# Mutations in a nanobody directed at the flavodoxin-like domain of AscE

The starting design was a 115-residue nanobody (VHH) for which modelling found no reliable placement on its target, the flavodoxin-like domain of the bifunctional cytochrome P450/NADPH--P450 reductase AscE from Acremonium egyptiacum. All structures and binding outcomes here were computed, and none came from an assay.

Target sequence: MTILYGSDSGTCESMAQSLARAARGRGYGATVKTLDSAVEQVPKDQPVVIVSPSYNGQPPSNATDFVKWLEALDSKALKDVKYSVYGCGNKDYTSTFHRIPKLLDAEFERCGAKRIAETGLGDVTVGDIFSDFERWQDDQL

Starting nanobody: QVQLQESGGGLVQPGGSLRLSCAASGSTLNLMNMGWYRQPPGKQREWVATITRGGRTFYADSVKGRFAISRDNAKNTVYLQMNDLKPEDTAVYYCNADINLRPSWGQGTQVTVSS

Folding the sequences together gives this model.
């Protein structure tokens, strides 16, 4: 699998690396990359897992180019891509809560990609978001 | 605003130990997810360890079993105990704090492992 993350604070980066370790422990190959490093390079031959926050409705600094690229893509450009999305959100930002994870999910689908797991929408204000992510990740593996 | 001050870096022989400290001000540790990152010479910054506001710890594979992240809430300080240091552990080490997706970074402290 390929894991694409956006993160300024390291929270989603830590989650991406934890998922990669869990996948390797179960015998899967796993690669971790920033979203921006995957511009024009989203794989079609393996599952793509996206882990990203929304910072006040905006992408993290290492996902800005990816979002711009994705929004400009043709509606068939990601045909055969299989994907899932986990969002790290803060409910105190009610008008922008999970705006970027939802945008990524909607744009992948618009571009012909197939969602292979229910989108995870974690809330950093409630409980332990790492435990929430681990439950979501275990449903993928 | 959370402000972070690292200390404890320095020059050490292979096999040696160092303890890094990260003193936080402007908020309390029980509201923060905190971590250590490092940037080796000529490489991108990489994740080292995380301690959640609930006290759970996570480590990169390259340091697991050698490094230990901990905290002292009374001193509002997070620590990284680094044991069995290797030349590849040479890097600038950064402390990071995140309160509900509001990140703050320290200035970094140099760790050099050389014979």
């Amino acid at each position: 699998m390929t894991i694409l993350y956006g993160s300024d604070s390291g929270t989603c980066e830590s989650m991406a690396q934890s998922l990669a370790r869990a996948a390797r422990g179960r015998g899967y190959g796993a690669t971790v990359k920033t979203l921006d490093s995957a511009v024009e390079q989203v794989p079609k031959d393996q599952p793509v897992v996206i882990v990203s926050p929304s910072y006040n409705g905006q992408p993290p600094s290492n996902a800005t180019d990816f979002v711009k690229w994705l929004e400009a893509l043709d509606s068939k450009a990601l045909k055969d891509v299989k994907y899932s999305v986990y969002g790290c959100g803060n409910k105190d930002y009610t008008s922008t809560f999970h705006r970027i994870p939802k945008l990524l999910d909607a744009e992948f689908e618009r571009c012909g990609a197939k969602r292979i797991a229910e989108t995870g929408l974690g809330d950093v204000t409630v409980g332990d978001i790492f435990s929430d992510f681990e439950r979501w990740q275990d449903d993928q593996l | 605003q959370v402000q972070l001050q690292e200390s404890g870096g320095g020059l050490v022989q292979p096999g040696g130990s160092l303890r890094l400290s990260c003193a936080a001000s402007g908020s309390t540790l029980n509201l923060m997810n905190m971590g250590w990152y490092r940037q080796p010479p000529g490489k991108q910054r990489e994740w080292v360890a995380t301690i959640t506001r609930g006290g759970r710890t996570f480590y990169a594979d390259s340091v697991k079993g050698r490094f230990a992240i901990s905290r002292d809430n009374a001193k509002n300080t997070v620590y990284l105990q680094m044991n069995d240091l290797k030349p590849e552990d040479t890097a600038v080490y950064y402390c990071n704090a995140d309160i509900n997706l509001r990140p703050s970074w320290g200035q970094g402290t140099q760790v050099t492992v050389s014979s």

Residues are numbered sequentially along each chain, without an antibody numbering scheme. Each design was made from, and compared with, the best one so far, called the working design.

## L101->V

Where L101->V was made in CDR3, predicted affinity slipped. Valine shortened the hydrophobic side chain, but neither version had a dependable pose to explain the loss. L101 was kept.

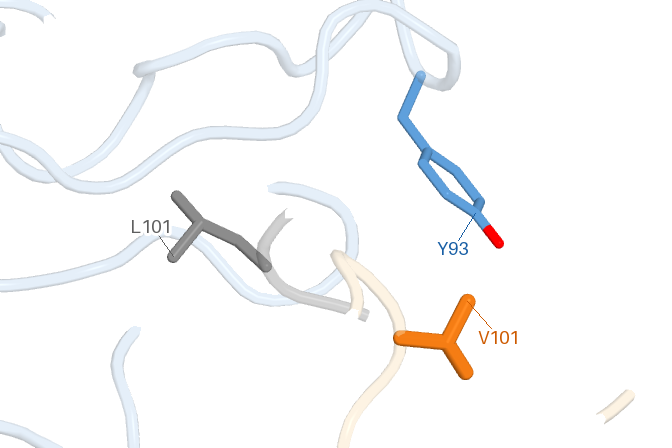
L101->V near target Y93, with the old binder laid onto the new pose, the old side chain gray, the new one orange and target residues blue. The close-ups each come from a single predicted structure, whose polar contacts are dashed; the description keeps to bonds found in a majority of the models.

## N100->D

When N100->D was introduced into CDR3, predicted binding was essentially unchanged. Aspartate added a negative charge with little change in shape, and the placement stayed uncertain. The mutation was not adopted.

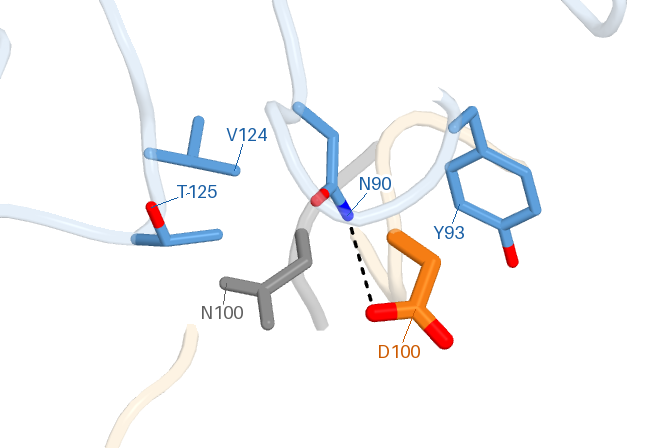
N100->D with target N90, Y93, V124 and T125.

## D98->T

For D98->T, the computed verdict was a loss. A CDR3 carboxylate gave way to a neutral, branched side chain, with no trustworthy contacts to interpret before or after. D98 stayed.

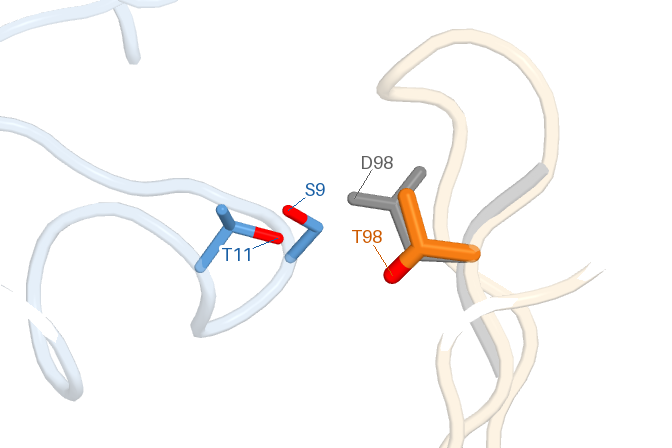
D98->T with target S9 and T11.

## N100->S

The prediction for N100->S was a loss of binding. Serine is shorter than asparagine or the tolerated aspartate, so reach may have mattered, although the pose remained unresolved. The starting design was retained.

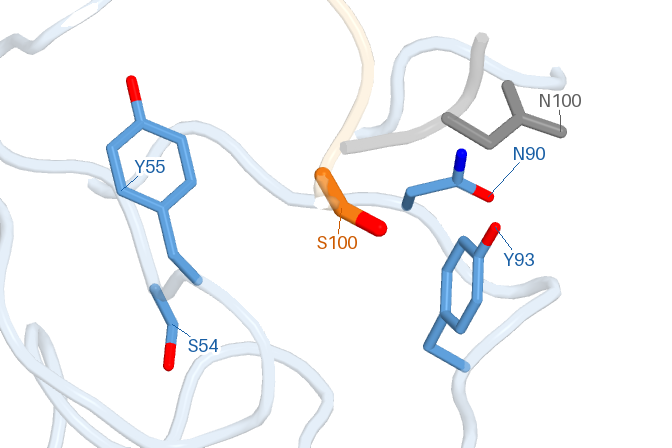
N100->S near target S54, Y55, N90 and Y93, with the old binder laid onto the new pose.

## T50->P/Y59->E

According to the prediction, T50->P/Y59->E made the binder worse at holding the target. In CDR2, proline restricted the backbone and glutamate replaced an aromatic ring with a charge. Without a settled pose, neither could be singled out, and both were dropped.

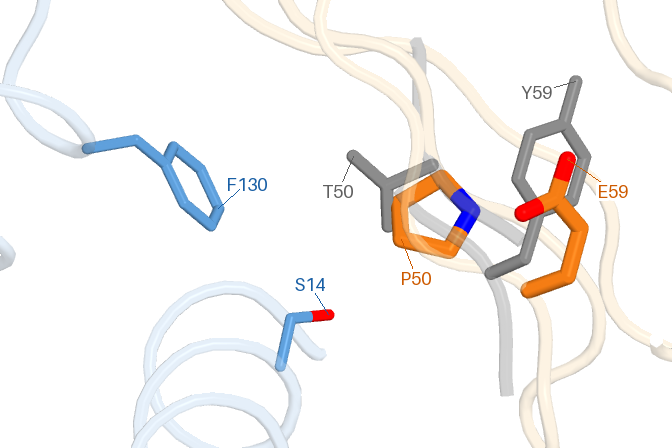
T50->P/Y59->E with target S14 and F130.

## N33->S/N100->D

Following N33->S/N100->D, the modelled complex was more stable. The nanobody now had a defined placement, with S33 in CDR1 grazing target T11 and F130, and D100 lightly contacting target N90 and V124. Since N100->D alone had been neutral, the smaller residue at 33 probably mattered, by itself or together with the aspartate. This became the working design.

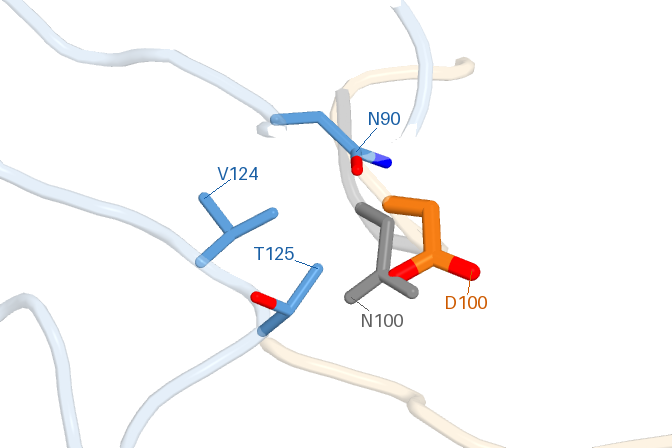
N100->D with target N90, V124 and T125.

## M32->Q/F58->Y

With M32->Q/F58->Y, predicted affinity climbed. In CDR1, Q32 rested against target V124 as methionine had. In CDR2, F58 had contacted target S14, S18 and F130, whereas Y58 lay along the helix at S14, Q17, S18 and R21, a polar surface that may have suited its hydroxyl. Binder T50 also gained contact with target G10. The two contributions could not be separated, and both mutations were carried forward.

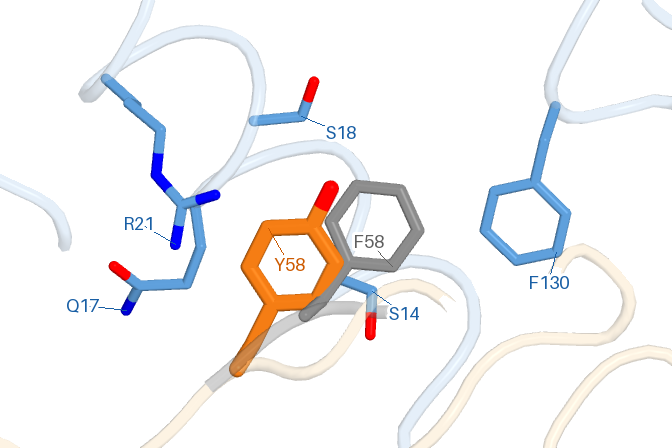
F58->Y with target S14, Q17, S18, R21 and F130.

## S33->I/R56->G

When S33->I/R56->G entered the working design, predicted binding was greatly weakened. S33 had been hydrogen-bonding to both the backbone and side chain of target T11, and R56 in CDR2 had formed a salt bridge with target E134. Neither new side chain could supply those interactions, and the binder no longer had a reliable placement. Either change could have been responsible, and both were discarded.

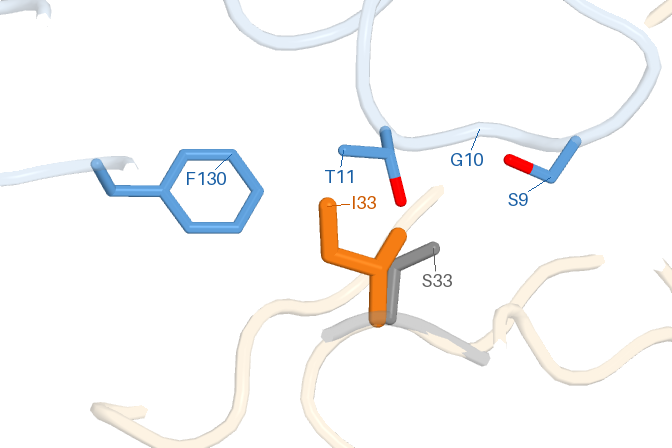
S33->I near target S9, G10, T11 and F130, with the variant laid onto the earlier design's pose.

## L101->I/R102->L

The computed verdict on L101->I/R102->L was a large loss. In CDR3, L101 had nestled among target Y55, C88, G89 and V124, while R102 had lain against target Y93 and hydrogen-bonded to it. Isoleucine branches closer to the backbone, and leucine has no side-chain donor, so either may have spoiled the fit. The pose became uncertain, and the pair was rejected.

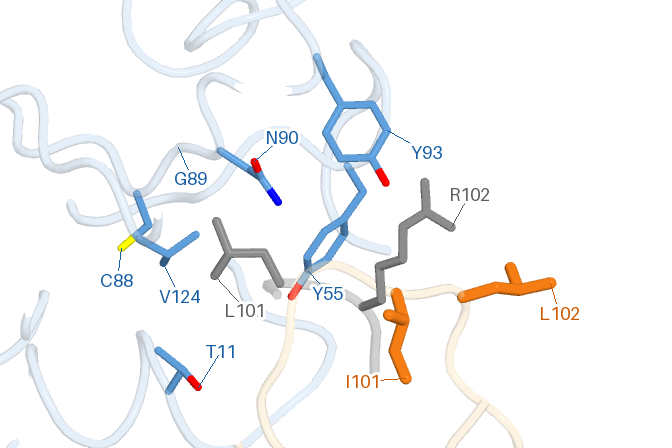
L101->I/R102->L near target Y55, C88, G89, Y93 and V124, with the variant laid onto the earlier design's pose.

## S33->T/P103->S

For S33->T/P103->S, the prediction was a large drop in binding, and no dependable pose remained. Threonine kept a hydroxyl but added a methyl group where S33 had bonded to target T11. Serine removed the rigid CDR3 ring that had sat against target D8, S9 and Y55. Crowding at 33 and a looser loop at 103 were both plausible causes. Neither mutation was kept.

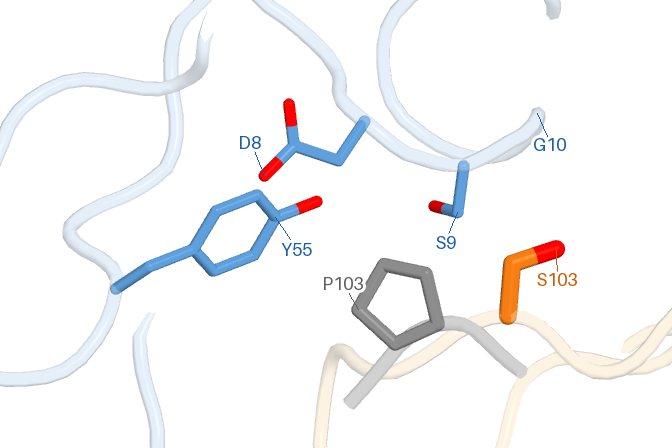
P103->S with target D8, S9, G10 and Y55.

## L101->M/R102->W

According to the prediction, L101->M/R102->W left the binder much worse at holding the target. Flexible methionine replaced the leucine seated among target Y55, C88, G89 and V124, and bulky tryptophan replaced the arginine at target Y93. The placement again became unreliable, suggesting that hydrophobic character alone did not satisfy this pair of positions. The working design was unchanged.

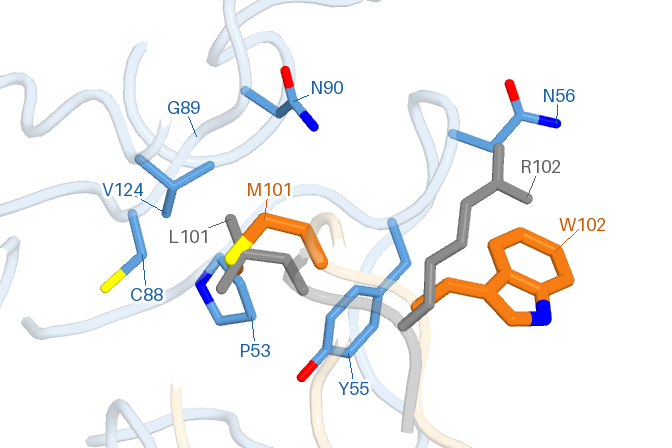
L101->M/R102->W with target residues including Y55, C88, G89 and V124.

## R102->I

Following R102->I, the modelled complex was less stable. Isoleucine only brushed target Y93, where arginine had provided both packing and a hydrogen bond. Binder N96 also lost its hydrogen bond to the backbone of target D8. This single mutation suggested that arginine's reach and polar tip were useful, and R102 was retained.

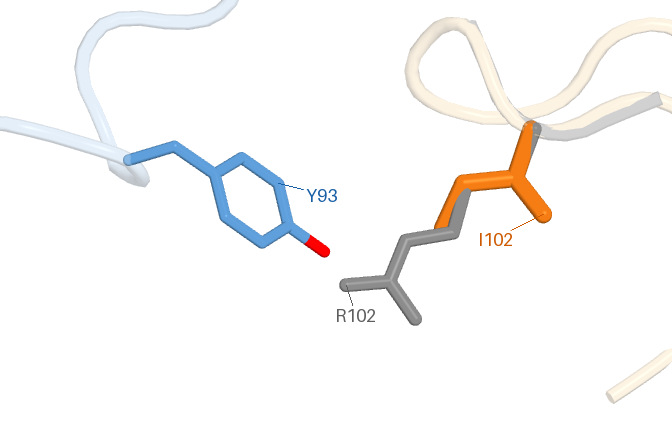
R102->I with target Y93.

## T52->Q

Where T52->Q was made in CDR2, predicted affinity rose sharply. Threonine had contacted only target F130. Glutamine kept that contact and also reached target S14, lying against it and forming a hydrogen bond. Elsewhere, binder Q32 met target F130, T50 met target S14, and framework Y37 gained a hydrogen bond to target E13. The longer polar side chain appeared to seat the nanobody better against the helix, and it joined the working design.

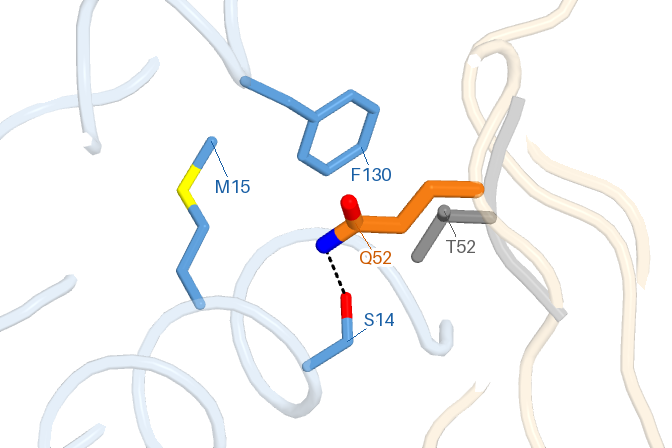
T52->Q with target S14, M15 and F130.

## Q52->F/Y58->H

When Q52->F/Y58->H was introduced, predicted binding was much weaker. F52 contacted target T11, S14, I129 and F130 but could not hydrogen-bond to S14. H58 touched target S14 and F130, giving up tyrosine's contacts with Q17, S18 and R21, including a hydrogen bond to S18.

Binder N30 and S33 lost their hydrogen bonds to the backbone of target V124 and T11, respectively, and Q32 left target F130. Binder W47 gained contact with target S14, and D61 formed a salt bridge with target R21, though binder K64 brought a like charge close to that arginine. The added packing apparently did not offset the lost polar interactions, and the pair was dropped.

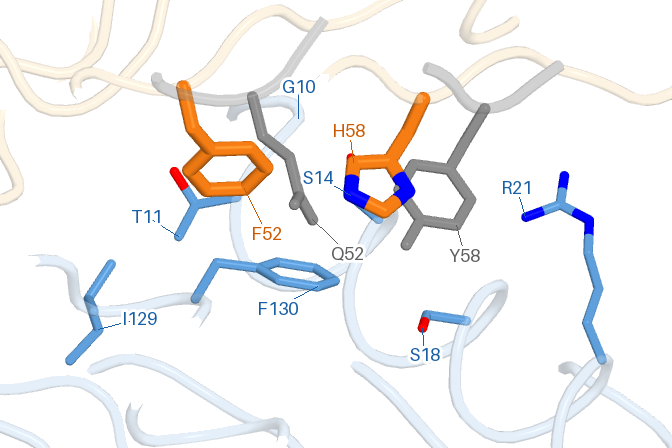
Q52->F/Y58->H with target T11, S14, S18, R21, I129 and F130.

## Y58->A/P103->R

The computed result for Y58->A/P103->R was a large loss. Alanine removed the ring that had lain along the target helix from S14 to R21, while arginine put a long, charged chain where proline had fitted against target D8, S9 and Y55. No reliable pose survived. Neither mutation was isolated or kept, although this was another failed pair that replaced P103.

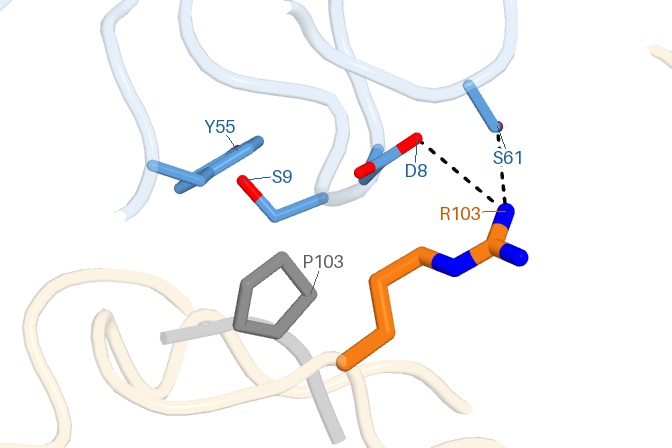
P103->R with target D8, S9, Y55 and S61.

## Y58->V

The prediction for Y58->V was a gain in binding. Valine touched only target S14, giving up the contacts with Q17, S18 and R21. Binder N96 gained a hydrogen bond to the backbone of target G10, but Q32 lost its packing with target F130, Q52 lost its packing with target S14, and K64 approached the like-charged target R21. These contacts did not readily explain the gain, though a compact residue may have let CDR3 settle more favorably. V58 was carried forward.

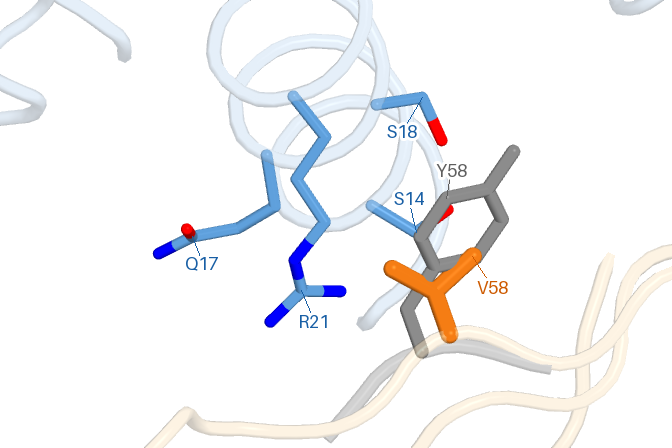
Y58->V with target S14, Q17, S18 and R21.

## N30->S/R102->I

According to the prediction, N30->S/R102->I made the binder far worse at holding the target. In CDR1, N30 had hydrogen-bonded to the backbone of target V124, whereas the shorter serine made no lasting contact. I102 again only grazed target Y93. The drop exceeded that for R102->I alone, hinting that N30 contributed, although the working design had changed in between. Both mutations were rejected.

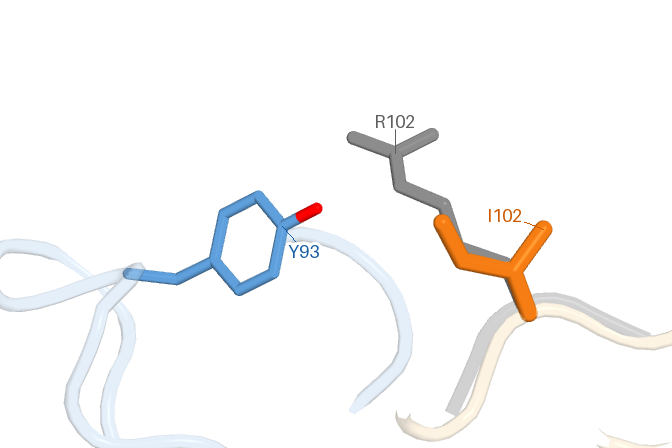
R102->I with target Y93.

## V58->L/L101->T

Following V58->L/L101->T, the modelled complex was far less stable. L58 added target S18 to the contact with S14, but T101 touched only target G89, losing Y55, C88 and V124. Hydrogen bonds from binder S33 and N96 to the backbone of target T11 and G10, respectively, disappeared, as did the contact of T50 with target G10. A small polar residue probably filled leucine's site poorly, though an effect of L58 could not be excluded. The pair was discarded.

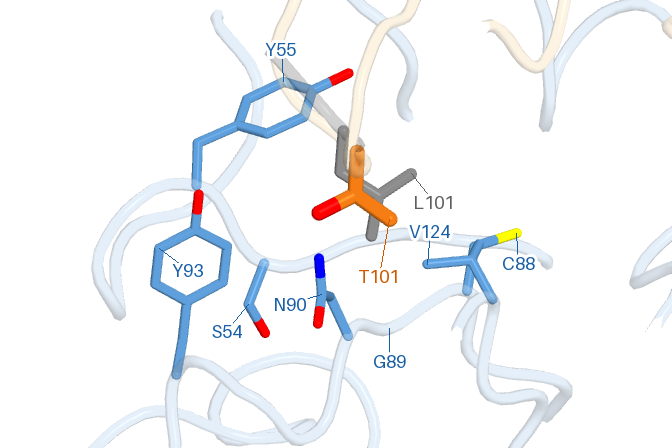
L101->T with target residues including Y55, C88, G89 and V124.

## The final design

The best design overall carried M32->Q/N33->S/T52->Q/F58->V/N100->D. It was predicted to bind far better than the start, with a confidently modelled interface.

Final nanobody: QVQLQESGGGLVQPGGSLRLSCAASGSTLNLQSMGWYRQPPGKQREWVATIQRGGRTVYADSVKGRFAISRDNAKNTVYLQMNDLKPEDTAVYYCNADIDLRPSWGQGTQVTVSS

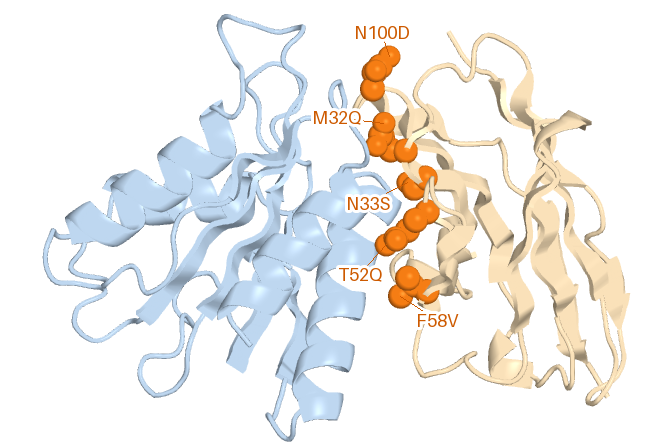
The final complex, with the target pale blue, the binder pale orange and side chains that differ from the start as orange spheres.

## What the predictions favored

The predictions favored small or polar binder side chains around target residues 8 to 11. S33 hydrogen-bonded to T11, D98 to S9 and T11, and N96 to the backbone of D8 and G10. Along the adjoining helix, they favored a long polar residue at binder position 52, where glutamine bonded to target S14 and lay against F130, and compact valine over tyrosine at 58. Framework residues also took part, with Y37 bonding to target S9 and E13, W47 resting on E13 and Q17, and D61 pairing with R21.

In CDR3, the favored residues were leucine at 101 among target Y55, C88, G89 and V124, arginine at 102 against target Y93, and proline at 103 against target D8, S9 and Y55. Binder N30 and the backbone of D100 added hydrogen bonds to target V124 and N90, respectively.

The predictions argued against shortening L101 or making position 102 hydrophobic. On evidence from paired mutations only, they also disfavored enlarging S33, shortening N30, replacing P103, removing the charge of R56 or making position 52 aromatic. Broader contact at a single position did not by itself mean stronger predicted binding.